# Sequence changes in a nanobody directed at an OmpA family protein

The starting design was a 123-residue nanobody (VHH) modelled against an OmpA family protein from Rhodanobacteraceae, possibly a single domain of it.

Target: MKLRWTKNSMLTGLILGLMACASSQTAFSTDFSIDAVFFNDGVPAKGGTLDASLVGSNESLQVLKNDADAIKSLKPPHRVKIVGHTDSKECSGKACEALSLRRAELVFNWMVANGVPTSMLLPPEGHGSHEPVASNDIPKGRARNRYVEFQVVPSTPQL

Starting design: QVQLQESGGGLVQPGGSLRLSCAASGDIRNIFEMGWYRQAPGHQRELVAVKSLFESPEYTESVKGRFTISRDNARKMVYLQMNSLKPEDTAVYYCNAEVLVRVSGRLVDQDYWGQGTQVTVSS

The predicted pose of the binder on its target:
């Protein structure tokens, strides 16, 4: 049973205000979003397929079709970098870089096969487990850390 | 920025039905979880129903069998079908989402809340 009472209208993150003064806003996002997709634990192996590796494969492939449409609608000079990630338990060290790169490469190849011109894409990257978005200490957080994201380059200002 | 917009609240008689909707918009890189919370006067906000991206829906006991949560991930929508409404269901209903967003160059999981929609079940 999940307990959600911590989501009451309590203050969060106001203490010390470090994120308010940490940096100028050098990165921007647009209303235009390109959704991340998520992977099952430890996959793909070398030679594995995208559809076998995605969490909720049919739904995730639909997300990727929408992402492909979004990428194709970008105007010059924008291009998209496809970046893969792992959690910290499914792999270690350089194996995480390799696994994250395989994830990004499968998505990259799928995008090209589904009509995204290669001129709109930068080379895919694997960033291993270095950029978690949730806690690696619990299964739910690890599932959130197994992802491929899309970075628009150069970034556009968020209005 | 990310915004959550609720609709579908209103006044109904006991035994009636309402369907709440919530649309998420803005620079969203995915939505890990969407759900509904409610707050009656003099009470703390409580979970009603939640749907996580990878899991089955969860409901508070008092609404099981009467309320159904569903998500349309492509449209970034969450719905709450409320059947067999009772006076004790009277509350402000809030949409909540755990959203993957980019902040200062990093992806983070952040909570967002709607403004709330009133549901009133006349006694």
């Amino acid at each position: 049973m999940k307990l959600r009472w911590t989501k009451n209208s309590m203050l969060t993150g106001l203490i010390l205000g470090l994120m308010a003064c940490a940096s100028s806003q050098t990165a921007f996002s647009t209303d235009f979003s390109i959704d991340a997709v998520f992977f099952n634990d430890g996959v793909p192996a070398k030679g594995g397929t995208l559809d076998a590796s995605l969490v909720g494969s049919n739904e995730s492939l639909q997300v990727l079709k929408n992402d492909a449409d979004a990428i194709k609608s970008l105007k010059p000079p924008h291009r998209v970098k496809i970046v893969g990630h792992t959690d910290s338990k499914e792999c270690s060290g350089k194996a995480c870089e390799a696994l994250s790169l395989r994830r990004a490469e499968l998505v990259f190849n799928w995008m090209v096969a589904n009509g995204v011109p290669t001129s709109m894409l930068l080379p895919p990257e694997g960033h291993g487990s270095h950029e978690p978005v949730a806690s690696n200490d619990i299964p739910k957080g690890r599932a959130r850390n197994r992802y491929v994201e899309f970075q628009v380059v150069p970034s556009t200002p968020q209005l | 920025q990310v915004q959550l917009q609720e609709s579908g609240g209103g006044l109904v008689q006991p035994g009636g039905s309402l369907r709440l909707s919530c649309a998420a918009s803005g620079d969203i890189r995915n939505i890990f979880e969407m759900g509904w919370y409610r707050q009656a006067p003099g009470h703390q906000r409580e979970l009603v129903a939640v749907k996580s991206l990878f899991e089955s829906p969860e409901y508070t006991e008092s609404v099981k069998g009467r309320f159904t949560i569903s998500r349309d991930n492509a449209r970034k929508m969450v719905y709450l079908q409320m059947n067999s409404l009772k006076p004790e269901d009277t509350a402000v209903y809030y949409c909540n989402a755990e959203v993957l967003v980019r902040v200062s160059g990093r992806l983070v999981d952040q909570d967002y809340w709607g403004q709330g929609t009133q549901v009133t079940v006349s006694s």

Numbering is sequential along each chain, not by an antibody scheme. All structures were predicted, and the effect of each change was inferred from them rather than measured.

The binder's CDR1 lay along the target's Ser33–Ala36 loop and, with CDR2, against target Phe38. CDR3 reached across target Val133, Tyr147 and Glu149. Acidic binder residues paired with target Arg4, Lys7, Lys140 and Arg144, and the framework also touched Arg4 and Lys7. This design served as the first lead.

Trial 1. D109V, in CDR3, was predicted to tighten binding. Asp109 had formed a salt bridge with target Arg144. Valine instead rested against that arginine and target Val133, forming a backbone hydrogen bond with the latter. Nonpolar contact and backbone pairing apparently outweighed the lost charge pair. This variant became the current lead.

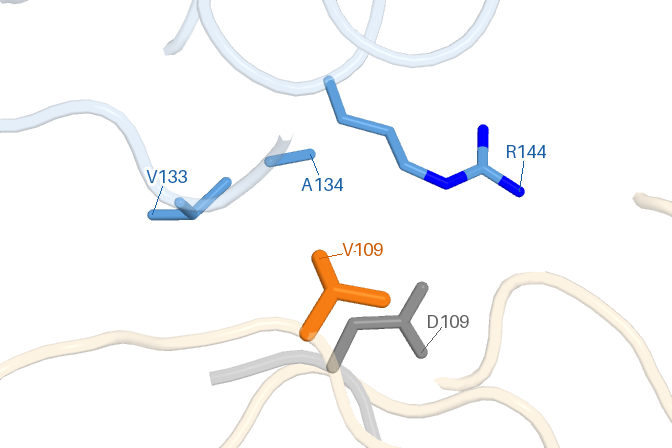
D109V near target Val133, Ala134 and Arg144, with the old side chain gray, the new one orange and target residues blue. In every panel, a dashed line is a polar contact in that particular model; the text counts only contacts that most of the models share.

Trial 2. With R29F, F32N and D111R, predicted binding was far weaker. No reliable pose emerged. The changes removed an aromatic ring from beside target Phe38 and put a positive charge where Asp111 had paired with target Lys7; either might have contributed.

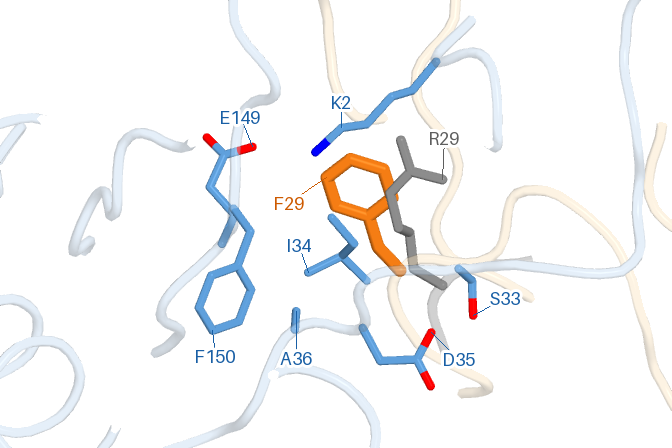
R29F with target Ser33, Ile34, Asp35 and Ala36.

Trial 3. Q110E left predicted binding essentially unchanged. Neither glutamine nor glutamate at this CDR3 position made lasting contact with the target, so the added charge had no evident partner. The change was not kept.

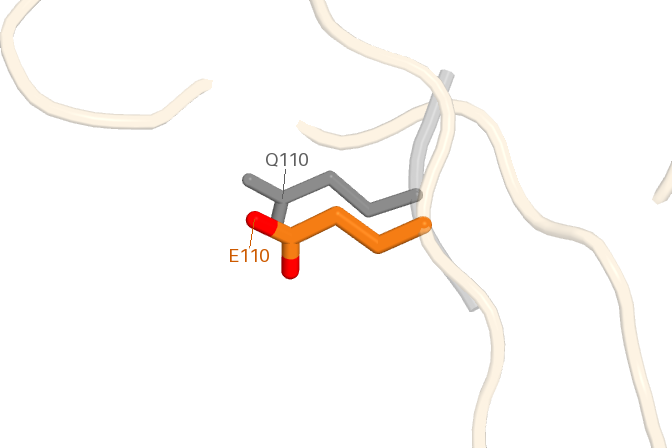
Q110E, with no target residue close enough to be drawn.

Trial 4. The F32I and F54Y variant was predicted to bind more weakly. Ile32 retained contact with target Phe38 and Arg144, while Tyr54 in CDR2 gained a hydrogen bond to the backbone of target Ala36. However, the pose shifted and binder Asn30 lost close contact with Ala36 and Phe38, possibly offsetting that gain.

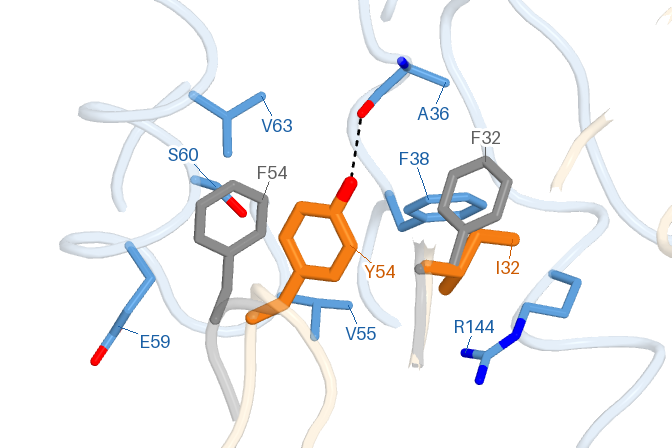
F54Y and F32I near target Ala36, Phe38, Val55 and Arg144, with the old binder superimposed on the new pose.

Trial 5. Combining R29K, F32W and F54L weakened predicted binding greatly. The complex could not be modelled with confidence. Tryptophan may have crowded target Phe38, or leucine may have fitted poorly beside target Val55, but the effects were inseparable.

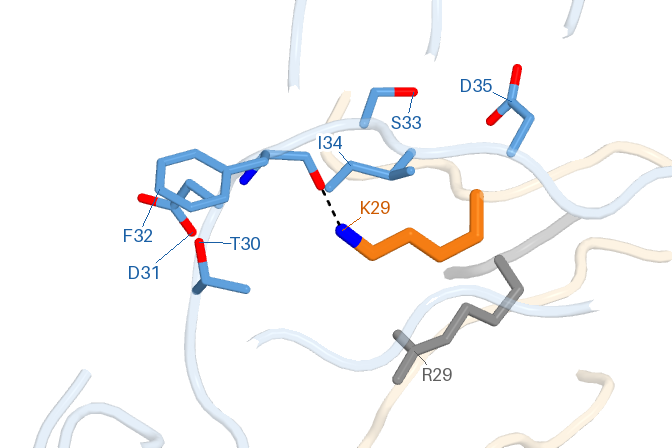
R29K beside the target segment from Thr30 to Asp35.

Trial 6. N30M with Y59W was predicted to bind much more weakly. Asn30 had touched target Asp35, Ala36 and Phe38, hydrogen-bonding to the Ala36 backbone. Methionine, lacking the amide, kept only the Phe38 contact in a shifted pose. Binder position 59 made no steady contact before or after, although an indirect effect remained possible.

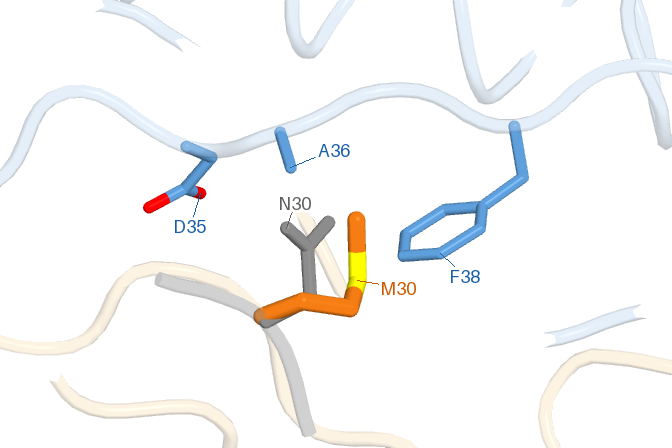
N30M with target Asp35, Ala36 and Phe38.

Trial 7. After N30V and F32Y, the nanobody was expected to bind far more weakly. Valine also kept only the contact with target Phe38, while Tyr32 met target Phe38 and Arg144 as phenylalanine had. A nonpolar residue at 30 may have suited the neighboring target backbone poorly, but the added hydroxyl at 32 could also have mattered.

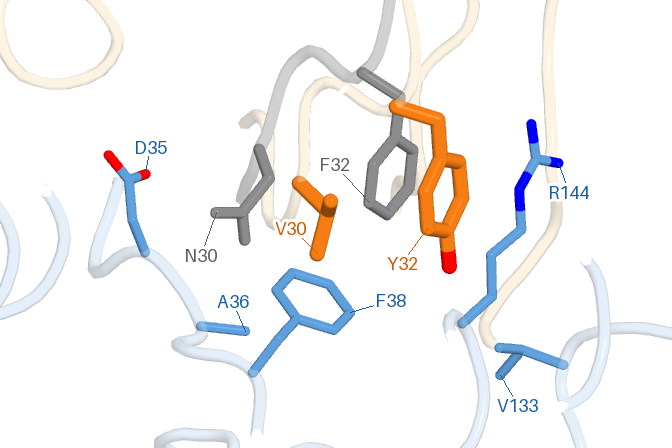
N30V and F32Y with target Asp35, Ala36, Phe38 and Arg144.

Trial 8. L107W, in CDR3, weakened predicted binding. Leucine had fitted against Tyr147 and Glu149 on a target strand, whereas tryptophan only grazed target Pro132, Val133 and Glu149. The pose moved and binder Arg102 lost its salt bridge to Glu149, suggesting that the larger ring was poorly accommodated.

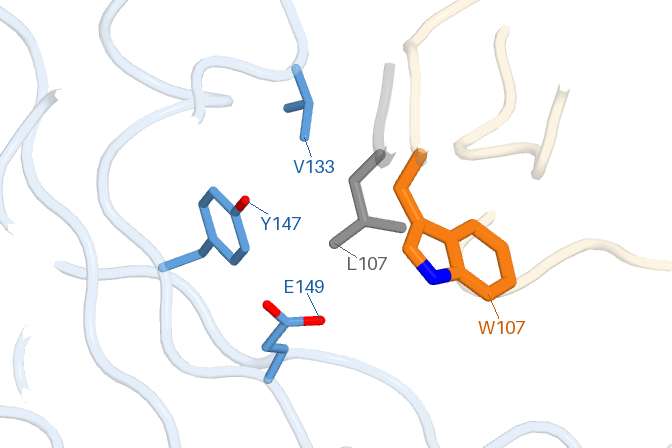
L107W with target Val133, Tyr147 and Glu149.

Trial 9. D27V and V108P together gave much weaker predicted binding. No dependable pose was obtained. Valine removed a negative charge near target Asp31, which would ordinarily help. Proline, replacing a residue that only brushed target Val133, may have distorted CDR3 beside the backbone hydrogen bond of binder Val109.

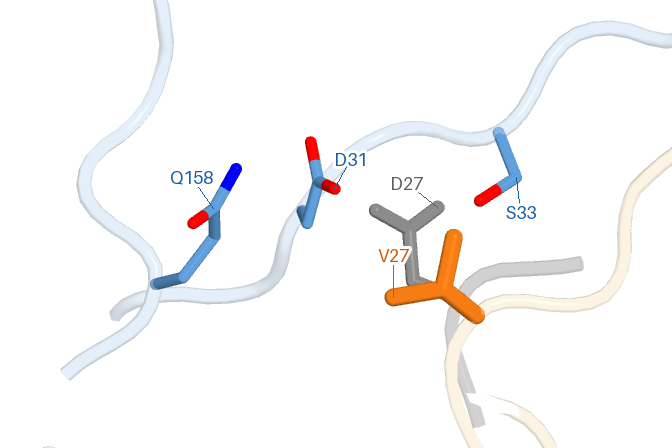
D27V near target Asp31 and Ser33, with the variant superimposed on the earlier design's pose.

Trial 10. The R102S variant was predicted to bind more weakly. Arg102 in CDR3 had formed a salt bridge with target Glu149; short, neutral serine made no persistent contact, and the pose shifted. This single change suggested that the charge pair helped position the loop.

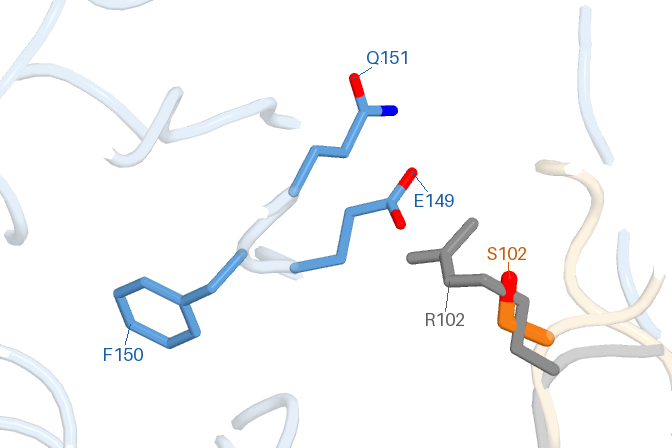
R102S with target Glu149, Phe150 and Gln151.

Trial 11. Predicted binding also weakened with R29W and R102Y. Trp29 lay against target Ser33, as arginine had, but Tyr102 found no stable partner. The salt bridge to target Glu149 was again lost, consistent with a need for charge rather than bulk alone.

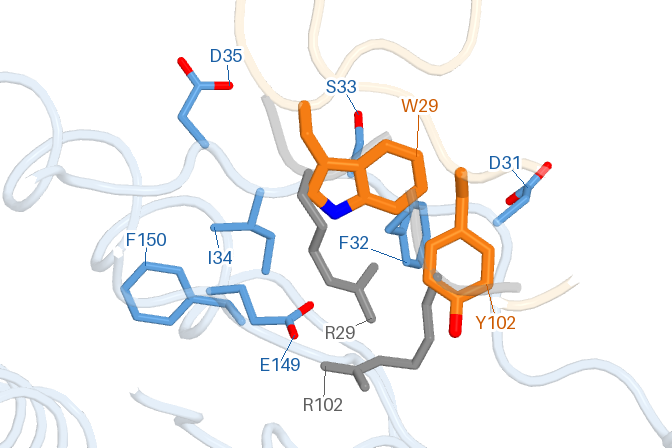
R29W and R102Y with target Ser33, Asp35 and Glu149.

Trial 12. D27N, L53I and D111T yielded a design predicted to bind more tightly. Asn27 removed the like charge near target Asp31 and hydrogen-bonded to target Ser33, a plausible benefit that was not isolated. Binder position 53 still lacked steady contact. Thr111 gave up the salt bridge to target Lys7, and further contacts with Lys7 and Arg4 disappeared as the pose shifted, suggesting that they were dispensable. All three changes entered the current lead.

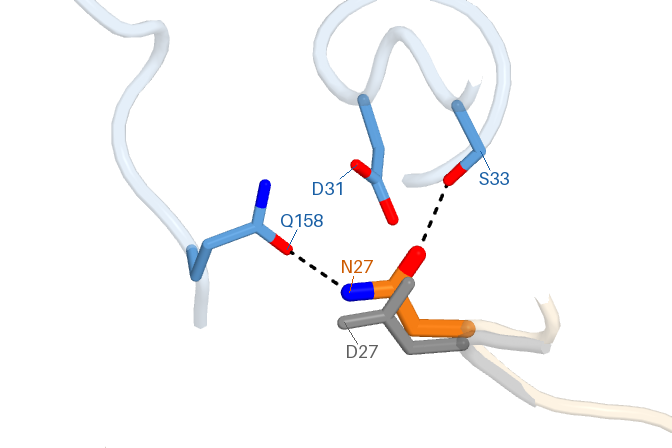
D27N near target Asp31 and Ser33, with the old binder superimposed on the new pose.

Trial 13. With N30L, F32Y and V109S, the design was predicted to bind far more weakly. It had no credible pose. Leucine removed the amide that had bonded to target Ala36, and serine reduced the nonpolar surface facing target Val133 and Ala134. Either change, or the tyrosine, could have been responsible.

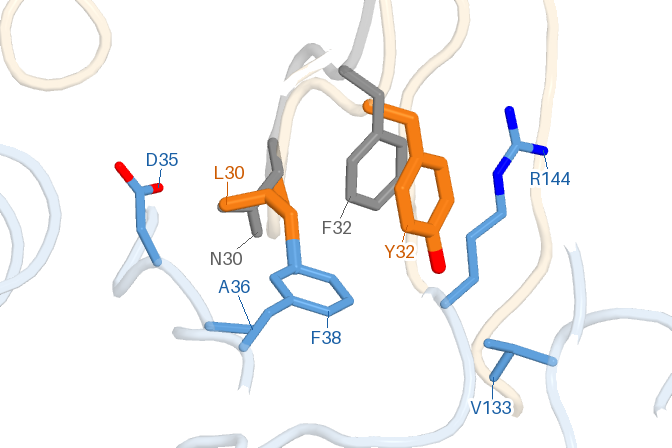
N30L and F32Y with target Asp35, Ala36, Phe38 and Arg144.

Trial 14. R29M with L107G weakened predicted binding. Met29 gained a backbone hydrogen bond to target Ala36 and touched target Glu149. Glycine, however, lost leucine's contact with Glu149 and scarcely reached target Val133. The missing side chain and added loop flexibility may have outweighed the gains.

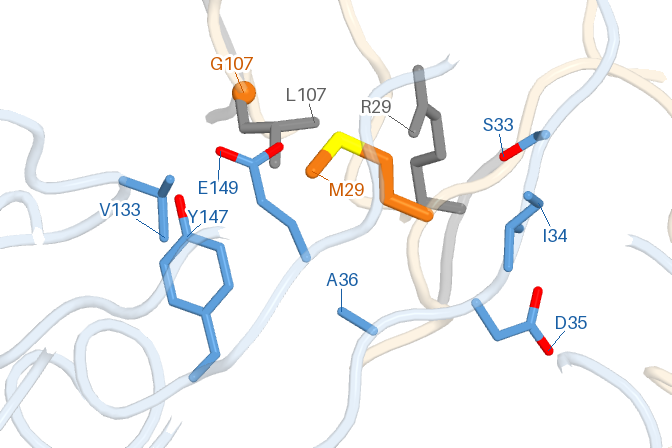
R29M and L107G with target Ala36, Val133, Tyr147 and Glu149.

Trial 15. N30S, F32M and V108A made little difference to predicted binding. Ser30 lost the hydrogen bond to target Ala36, Met32 maintained contact with target Phe38 and Arg144, and Ala108 had no steady partner. Binder Arg29 now bonded to the Ala36 backbone and CDR2 reached Phe38, perhaps compensating. The Asn30 bond was thus not indispensable. The current lead was retained.

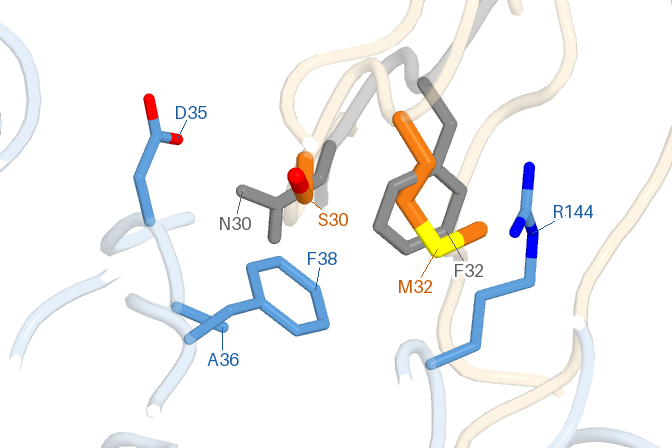
N30S and F32M with target Asp35, Ala36, Phe38 and Arg144.

Trial 16. The R29Q and F32L variant was predicted to bind more tightly. Whereas Arg29 had rested against target Ser33, the glutamine amide hydrogen-bonded to the backbone of target Ile34. Leu32 kept contact with target Phe38 but left Arg144. In the shifted pose, binder Ile53 and Phe54 also met Phe38, forming a nonpolar cluster. Neither change could be credited alone, and both joined the current lead.

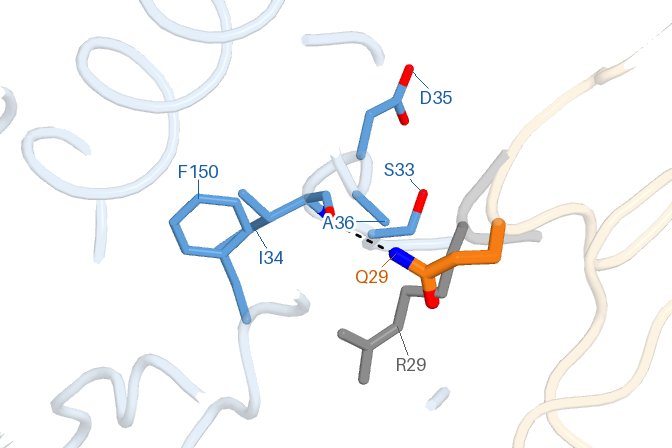
R29Q with target Ser33, Ile34, Asp35 and Ala36.

Trial 17. I53V and L107V led to weaker predicted binding. Val53 only skimmed target Phe38, while Val107 touched target Val133 instead of Tyr147 and Glu149. Binder Val109 also lost its backbone hydrogen bond. The shorter side chains may have lacked the necessary reach.

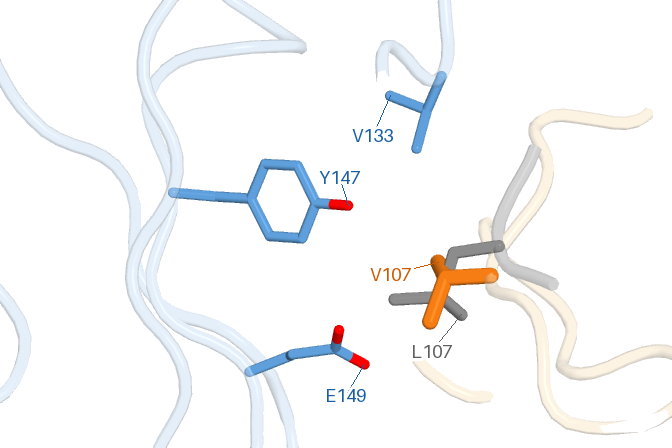
L107V with target Val133, Tyr147 and Glu149.

Trial 18. V109I left predicted binding about the same. Isoleucine still met target Val133 and Arg144, although the Ala134 contact and backbone hydrogen bond were lost. A branched nonpolar side chain apparently sufficed without that bond. Valine was retained.

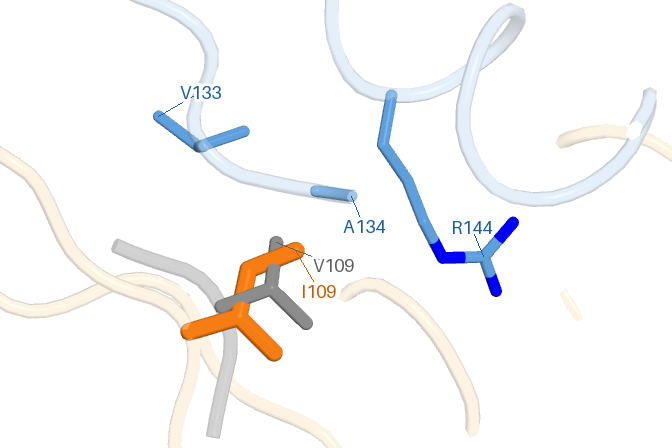
V109I with target Val133, Ala134 and Arg144.

The best design was that of trial 16, carrying D27N, R29Q, F32L, L53I, D109V and D111T. It had a confidently modelled interface and was predicted to bind far more tightly than the starting design.

Final design: QVQLQESGGGLVQPGGSLRLSCAASGNIQNILEMGWYRQAPGHQRELVAVKSIFESPEYTESVKGRFTISRDNARKMVYLQMNSLKPEDTAVYYCNAEVLVRVSGRLVVQTYWGQGTQVTVSS

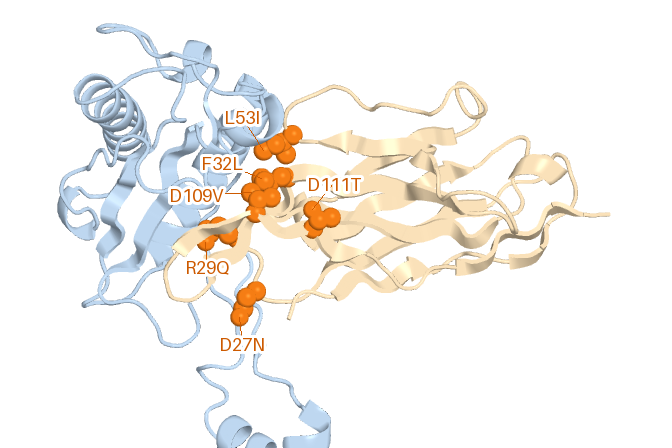
The final complex, with the target pale blue, the binder pale orange and side chains differing from the start shown as orange spheres.

For this target, the predictions favored nonpolar contact at two patches: binder Leu32, Ile53 and Phe54 around target Phe38, and binder Leu100 with valine or isoleucine at 109 against target Val133. They also favored leucine at binder position 107 beside target Tyr147, and Arg102 paired with target Glu149. Neutral amides at binder positions 27, 29 and 30 appeared to suit the target's Asp31–Ala36 loop, although that evidence came from combined changes. Binder Glu33 and Glu98 paired with target Lys140 and Arg144, but were never varied.

The predictions disfavored aspartate at binder position 109, tryptophan at 107 and loss of the charge at 102. Less certainly, because other changes accompanied them, they argued against nonpolar residues at 30, tyrosine or tryptophan at 32, smaller residues at 107 and proline at 108.